Designing a minibinder against the mosquito salivary protein gSG7

The target was gSG7, a salivary protein of the mosquito Anopheles stephensi. Its site was a largely helical surface, with small and aromatic side chains bordered by polar and charged ones.

Target sequence: TGKHVQQLMKVFRAIDFDFTKKAFYLHRAKYGVQNQLRNPLYLKAMSLPRSAKLSQPCLKKMIDEVNDLESTFYAGFSFNCHDHDQYSMDCLEAAEPTYLDGLKKLAASTEQCLVQK

Starting binder, 81 residues: SRFGREFFVLFFKAQTELSEAPEGERERVARRYAREFRELLERYGVSPEEFYERLDRYAEVLTERAKRGVELLKRIFRELF

This is the structural model for those sequences.
Amino acid sequence: TGKHVQQLMKVFRAIDFDFTKKAFYLHRAKYGVQNQLRNPLYLKAMSLPRSAKLSQPCLKKMIDEVNDLESTFYAGFSFNCHDHDQYSMDCLEAAEPTYLDGLKKLAASTEQCLVQK
Amino acid sequence: SRFGREFFVLFFKAQTELSEAPEGERERVARRYAREFRELLERYGVSPEEFYERLDRYAEVLTERAKRGVELLKRIFRELF
Repeated sequence: TGKHVQQLMKVFRAIDFDFTKKAFYLHRAKYGVQNQLRNPLYLKAMSLPRSAKLSQPCLKKMIDEVNDLESTFYAGFSFNCHDHDQYSMDCLEAAEPTYLDGLKKLAASTEQCLVQK
Repeated sequence: SRFGREFFVLFFKAQTELSEAPEGERERVARRYAREFRELLERYGVSPEEFYERLDRYAEVLTERAKRGVELLKRIFRELF
């Protein structure tokens, strides 16, 4: 495993850590990041030569945008899913496709800037 | 409620597109979404005040970057009236 892959793993470990002790909503958010962002980027990174260097501005942009998406998903869940059960699956499922699509687009844009020239 | 869910979905789409837009195009994107919010409120007979109240509540838990999108949407929405 090259240094660039280890760097990417550390970035995602930090993101995953922020979600480990919260409710059901956070599991959906975490799996979204893993499936739509982390895993595709791991595959991309592993396909690069061991000498590859990752762009720090690209990774920072990715982290900022993940945080924005998660806060937006949480805001919607917190204020629109409060009928009698803030963990309502119907409410969560209304927002989740938009969240996953945002992560998928972020993965695509991050792939374009991931490798330092 | 159905309105609440549609409002949230529209808000999420607006924030995502604003985040992706180049700086020079953000007002154009915000104006398009402000019109969509106006149309949604009209469809459900909901007061424009509800738009501001909901966005202010969302902002309480958003990142600083995402709050800027809220402020832009509010400013542009106000200009439509």

All structures and binding changes described here were predicted by computation, and none was measured.

On the starting binder's first helix, Phe8 lay against target Gly76 and Ala95, and Phe12 against target Leu69, Thr72, Phe73, Thr98 and Tyr99. The third helix covered target Ala75, Phe79 and Asn80, while the following loop and fourth helix reached target Asp68. Each mutant was made from the current lead, the best design up to that point.

The mutant Lys13Asn was predicted to leave binding about the same. Both side chains, on the first helix, only grazed target Thr98, so there was probably little to gain or lose. The starting design remained the current lead.

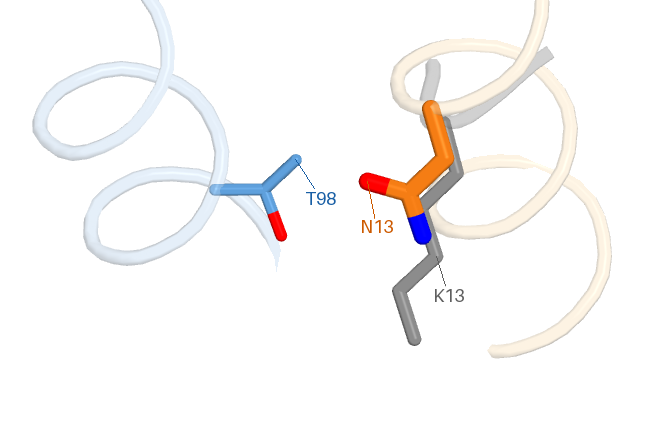
Lys13Asn beside target Thr98, with the old side chain gray, the new one orange and the target residue blue. Here and below, any dashes link polar atoms that lie close in one sampled model; some don't hold up in repeat predictions, and the text doesn't count them.

Arg54Gln was predicted to boost binding. Glutamine kept the hydrogen bond from this third-helix position to target Asn80, an amide that needs no charged partner. Elsewhere, binder Phe8 gained contact with target Cys81, binder Val9 with target Ala95, and binder Tyr58 with target Asn80. The shorter side chain may have let the helices settle closer. This mutant became the current lead.

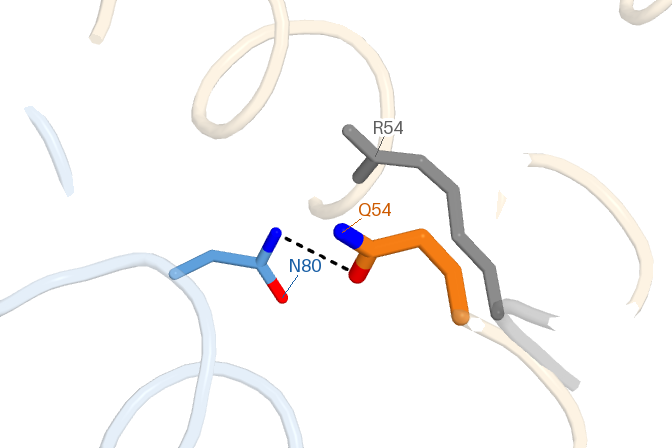
Arg54Gln with target Asn80.

For Glu20Gln, predicted binding hardly changed. The first-helix glutamate had only brushed target Lys105, whereas glutamine hydrogen-bonded to the backbone of target Gly102. A bond at the rim competes with water, which may explain its lack of effect. The edit was not kept.

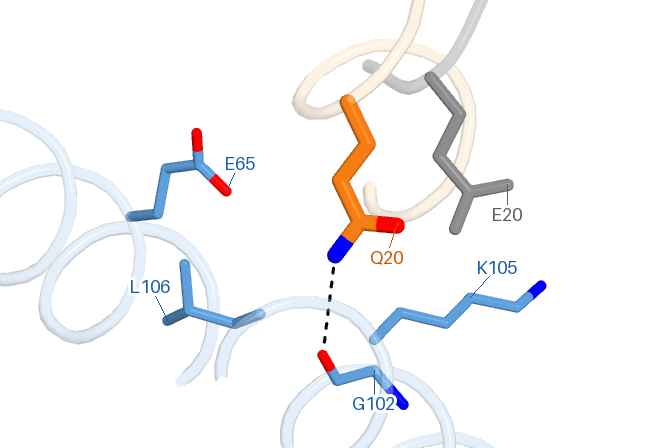
Glu20Gln with target Glu65, Gly102, Lys105 and Leu106.

Phe8Glu/Thr63Ser was predicted to diminish binding greatly, and was discarded. Binder Phe8 had nestled among target Phe73, Gly76, Asn80, Cys81, Cys91 and Ala95, while binder Thr63 had hydrogen-bonded to target Asp68 and Ser71. The mutant could not be placed reliably. Burying a carboxylate in a mostly nonpolar pocket was the likelier cause, although the edits were not separated.

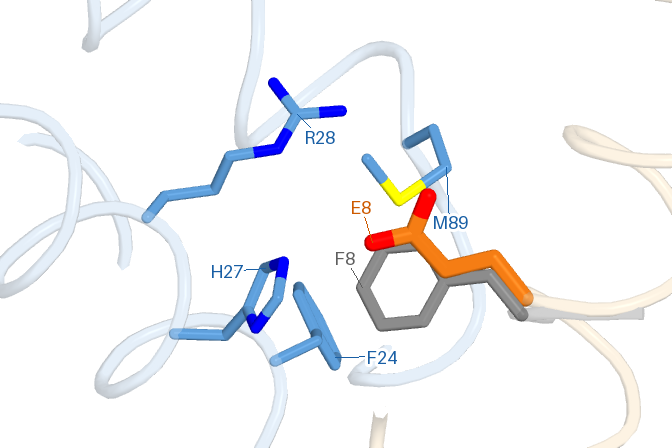
Phe8Glu, with the old binder laid onto the new pose and target Phe24, His27, Arg28 and Met89 drawn.

Val9Ala was predicted to diminish binding sharply. The first-helix valine had rested on target Ala94 and Ala95, and with alanine the binder's position became uncertain. Such small target side chains may have needed valine's reach to complete the packing in this design. The current lead stood.

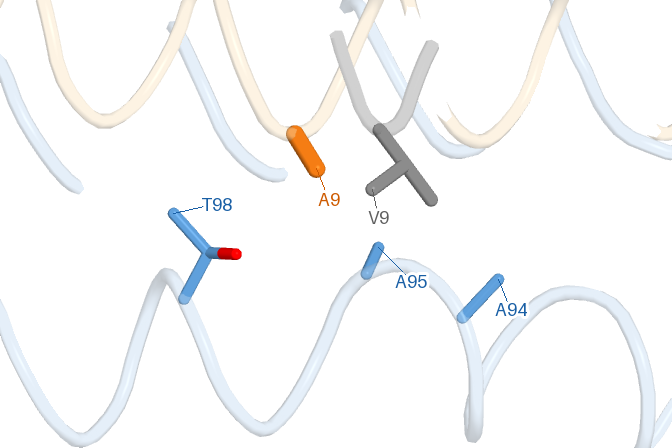
Val9Ala with target Ala94, Ala95 and Thr98.

The mutant Phe12Lys/Gln54Tyr/Thr63Ser was predicted to diminish binding severely and was dropped. It replaced the ring lying against target Phe73 and Tyr99 with a charge, put a bulky ring where glutamine had bonded to target Asn80, and trimmed the loop residue beside target Asp68. No dependable complex emerged. Lysine seemed poorly suited to the aromatic patch, but its share of the loss was unknown.

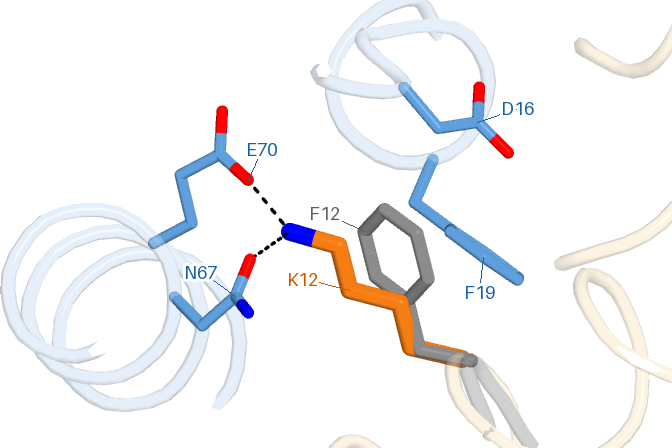
Phe12Lys, with the old binder overlaid on the new pose and target Asp16, Phe19, Asn67 and Glu70 drawn.

Together, Val61Met/Arg65Asn were predicted to diminish binding by a wide margin. Binder Val61 had touched target Tyr74, Ala75 and Phe79, and binder Arg65 had formed a salt bridge with target Asp68. Methionine may have crowded its site, and a short, neutral asparagine could not replace the charge pair. Without a trustworthy bound arrangement, neither explanation could be checked. Neither edit was kept.

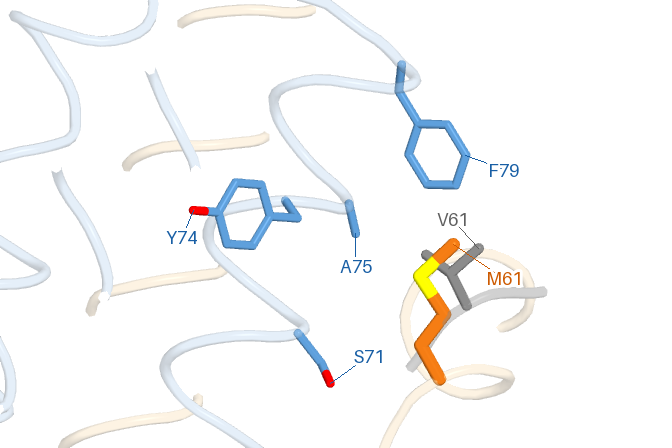
Val61Met with target Ser71, Tyr74, Ala75 and Phe79.

Phe12Ile/Tyr58Val/Arg65Gln was predicted to diminish binding drastically. Smaller, branched side chains replaced the rings facing target Phe73 and Phe79, and the groups that had bonded to target Asn80 and paired with target Asp68 were removed. The modelled binder had no well-defined seat, plausibly because several anchors had weakened at once. The current lead was unchanged.

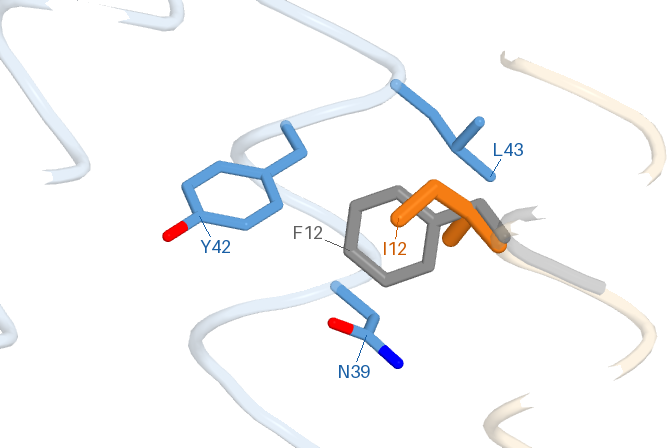
Phe12Ile, with the old binder superimposed on the new pose and target Asn39, Tyr42 and Leu43 drawn.

Val9Ala/Phe12Met was predicted to boost binding and became the current lead. Binder Ala9 kept target Ala94 but lost Ala95. Binder Met12 picked up that same Ala95, giving up target Leu69 while retaining Thr72, Phe73, Thr98 and Tyr99. Binder Phe8 also reached target Phe77 and Leu92, although binder Gly4 and Gln54 lost hydrogen bonds to target Asn80. Since Val9Ala alone had fared so poorly, methionine made the difference in this background, perhaps by flexing into space that valine had vacated. The value of an edit thus depended on its neighbour one helical turn away.

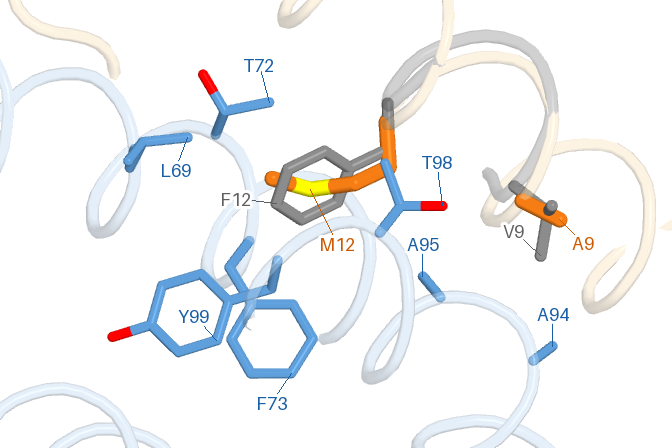
Val9Ala/Phe12Met with target Leu69, Thr72, Phe73, Ala94, Ala95, Thr98 and Tyr99.

The edits Ser1Ile/Gly4Ala/Phe11Leu were predicted to diminish binding greatly and were set aside. The backbone of binder Ser1 had bonded to target Tyr87, binder Gly4 had skimmed target Asn80, and binder Phe11 had covered target Thr72. The mutant's placement was too uncertain to interpret. Losing the ring may have mattered, but the contacts singled out no cause.

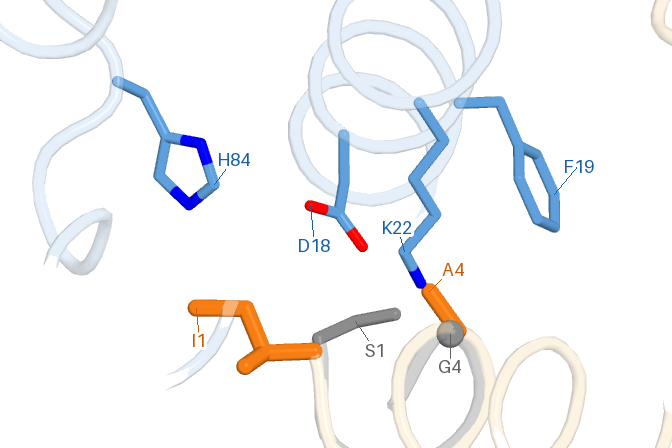
Ser1Ile/Gly4Ala, with the old binder laid onto the new pose and target Asp18, Phe19, Lys22 and His84 drawn.

With Glu20Gln/Gln54Arg/Val61Gly, binding was predicted to stay roughly level. Binder residue 20 traded a salt bridge with target Lys105, present in the current lead, for a bond to the target Gly102 backbone. Binder Arg54 lay on target Phe79 and bonded to Asn80, while binder Gly61 lost valine's packing on target Tyr74 and Ala75. Gains and losses may have cancelled, and nothing was carried forward.

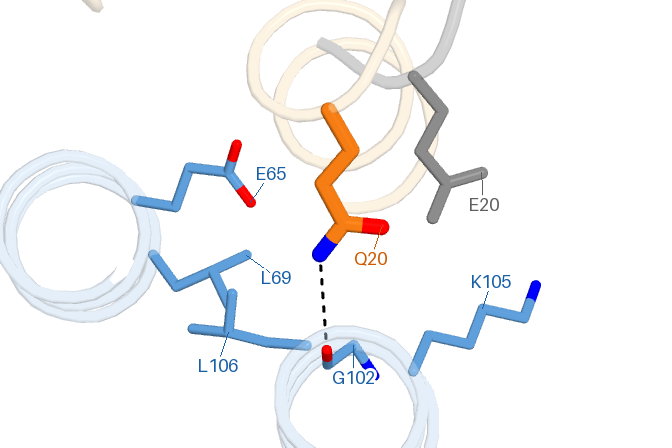
Glu20Gln with target Glu65, Leu69, Gly102, Lys105 and Leu106.

Tyr44Gly/Tyr58Phe/Thr63Ser was predicted to diminish binding. Binder Phe58 still covered target Ala75 and Phe79 but lacked the hydroxyl to bond with Asn80. Binder Ser63 preserved threonine's contacts. Binder position 44 had no lasting contact with the target in either form, though glycine could have loosened the second helix. The lost bond and a less stable fold were both plausible causes, and the mutant was dropped.

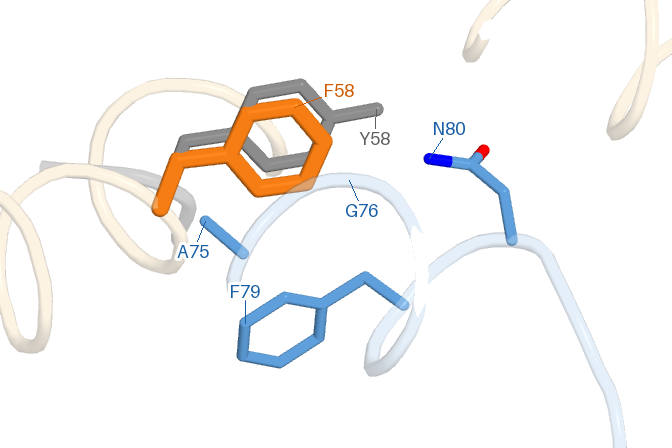
Tyr58Phe with target Ala75, Gly76, Phe79 and Asn80.

The pair Ser1Tyr/Gly4Leu was predicted to diminish binding and was not kept. Where serine had offered a backbone bond to target Tyr87, binder Tyr1 lay against target His84, Tyr87 and Cys91 and bonded to the target backbone. Binder Leu4 engaged target Asn80 more fully than glycine had. However, binder Phe8 lost target Cys91, and binder Glu20 lost its salt bridge. New contacts at the tip may have come at the expense of established ones.

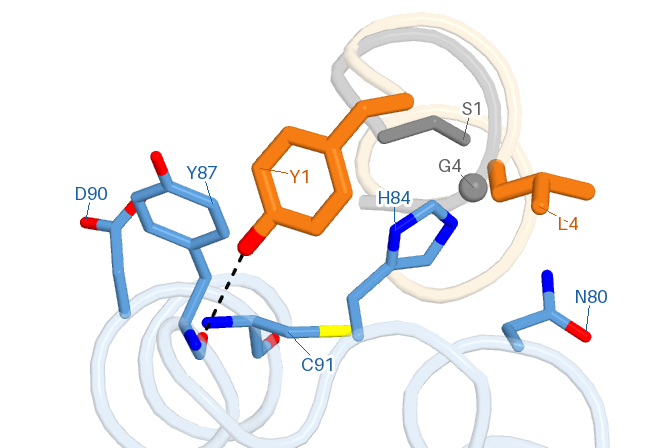
Ser1Tyr/Gly4Leu with target Asn80, His84, Tyr87, Asp90 and Cys91.

Glu20Gln, now made alone on the current lead, was predicted to have no appreciable effect on binding. The salt bridge to target Lys105 again gave way to a hydrogen bond with the target Gly102 backbone, apparently an even exchange. The current lead kept its glutamate.

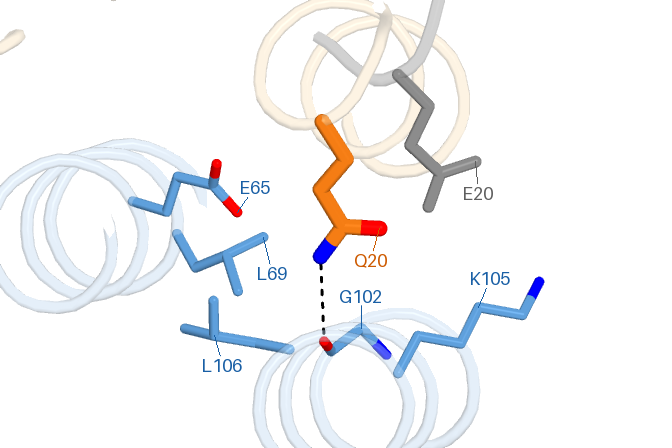
Glu20Gln among target Glu65, Leu69, Gly102, Lys105 and Leu106.

Ser19Gln/Glu20Gln/Ile76Ala was predicted to boost binding. Binder Ser19 had made no persistent contact, but the longer glutamine reached target Leu69 and hydrogen-bonded to the backbone of target Glu65. Binder Gln20 rested against target Lys105 without the salt bridge, and binder position 76, on the fourth helix, made no steady contact before or after. Because Glu20Gln alone had been neutral, Gln19 was the most plausible contributor, though it was not isolated. All three edits entered the current lead.

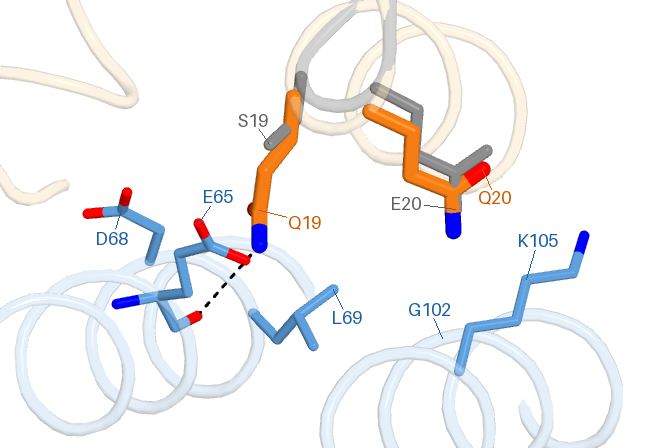
Ser19Gln/Glu20Gln with target Glu65, Asp68, Leu69, Gly102 and Lys105.

Met12Phe/Gln19Leu was predicted to diminish binding steeply and was rejected. Phenylalanine kept most of methionine's partners but missed target Ala95, and it recreated the binder's Ala9 and Phe12 pairing that had fared poorly before. Binder Leu19 lost the bond to target Glu65 and the contact with Leu69, instead setting a nonpolar group against the charged target Asp68. Either change could have contributed.

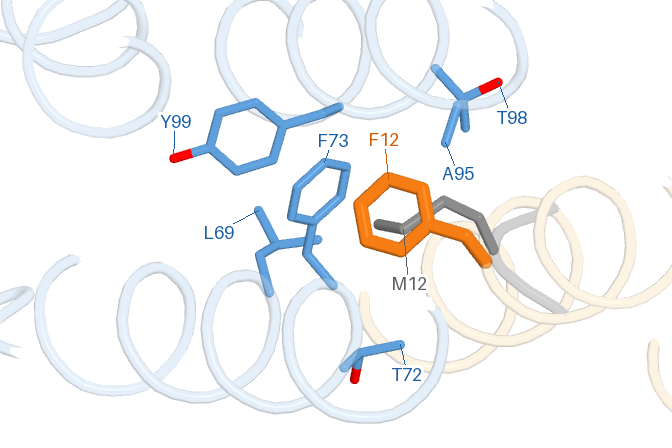
Met12Phe with target Leu69, Thr72, Phe73, Ala95, Thr98 and Tyr99.

The mutant Arg5Phe/Gln15His/Leu62Asn was predicted to diminish binding. Binder Phe5 added target Ala94 to arginine's contacts with Asp90 and Cys91, and binder His15 added target Asp68 to glutamine's contact with Thr72. In the loop, binder Asn62 exchanged packing on target Ser71 and Ala75 for a hydrogen bond to Thr72. Meanwhile, binder Phe8, Ala9 and Met12 lost target Cys91, Ala94 and Ala95 respectively, suggesting a looser central fit. The edits were not kept.

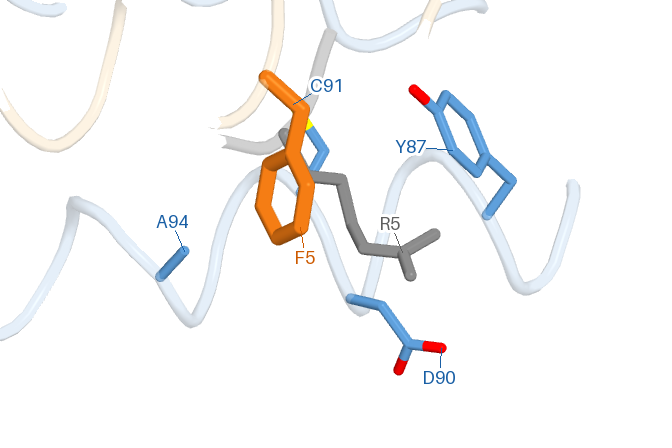
Arg5Phe with target Tyr87, Asp90, Cys91 and Ala94.

The best design overall carried Val9Ala/Phe12Met/Ser19Gln/Glu20Gln/Arg54Gln/Ile76Ala. Together these edits were predicted to boost binding greatly over the start, and the interface was modelled with confidence.

Final binder sequence: SRFGREFFALFMKAQTELQQAPEGERERVARRYAREFRELLERYGVSPEEFYEQLDRYAEVLTERAKRGVELLKRAFRELF

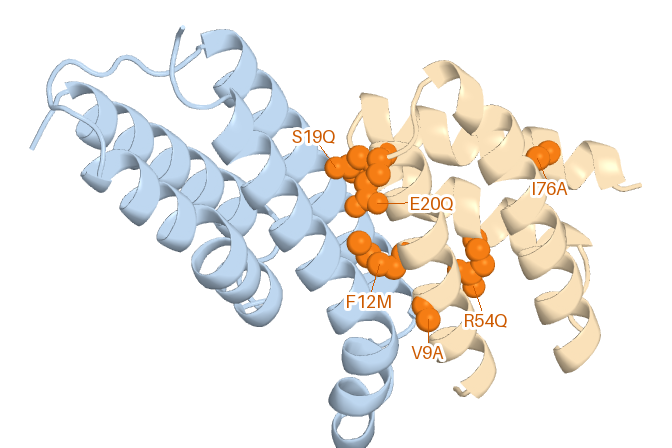
The whole final complex, with the target pale blue, the binder pale orange and side chains that differ from the start as orange spheres.

The predictions favored a nonpolar centre on the binder's first helix. Phe8 filled the pocket around target Gly76, Cys81 and Cys91, Phe11 covered target Thr72, and a flexible Met12, paired with Ala9, spanned target Phe73, Ala95 and Tyr99. Farther along, the favored design had a long, neutral, polar side chain at binder position 19, reaching the target Glu65 backbone, while position 20 accepted glutamate or glutamine.

Alongside that helix, the favored designs kept binder Tyr58, with its ring on target Ala75 and Phe79 and a hydrogen bond to Asn80. They also kept a nonpolar binder Leu62, and met target Asp68 with a hydrogen bond from binder Thr63 and a positive charge from binder Arg65. These positions were changed only in combination, so their individual importance remained an inference. Glutamine at binder position 54 helped early, though its advantage was less clear once the centre had been repacked.

The predictions disfavored mutants that put charge at binder positions 8 or 12, paired Ala9 with Phe12, or stripped Tyr58 of its hydroxyl or Arg65 of its charge. Extra contacts at the edge brought no predicted benefit in the mutants with bulky residues near the binder's amino terminus, where central packing was lost along the way.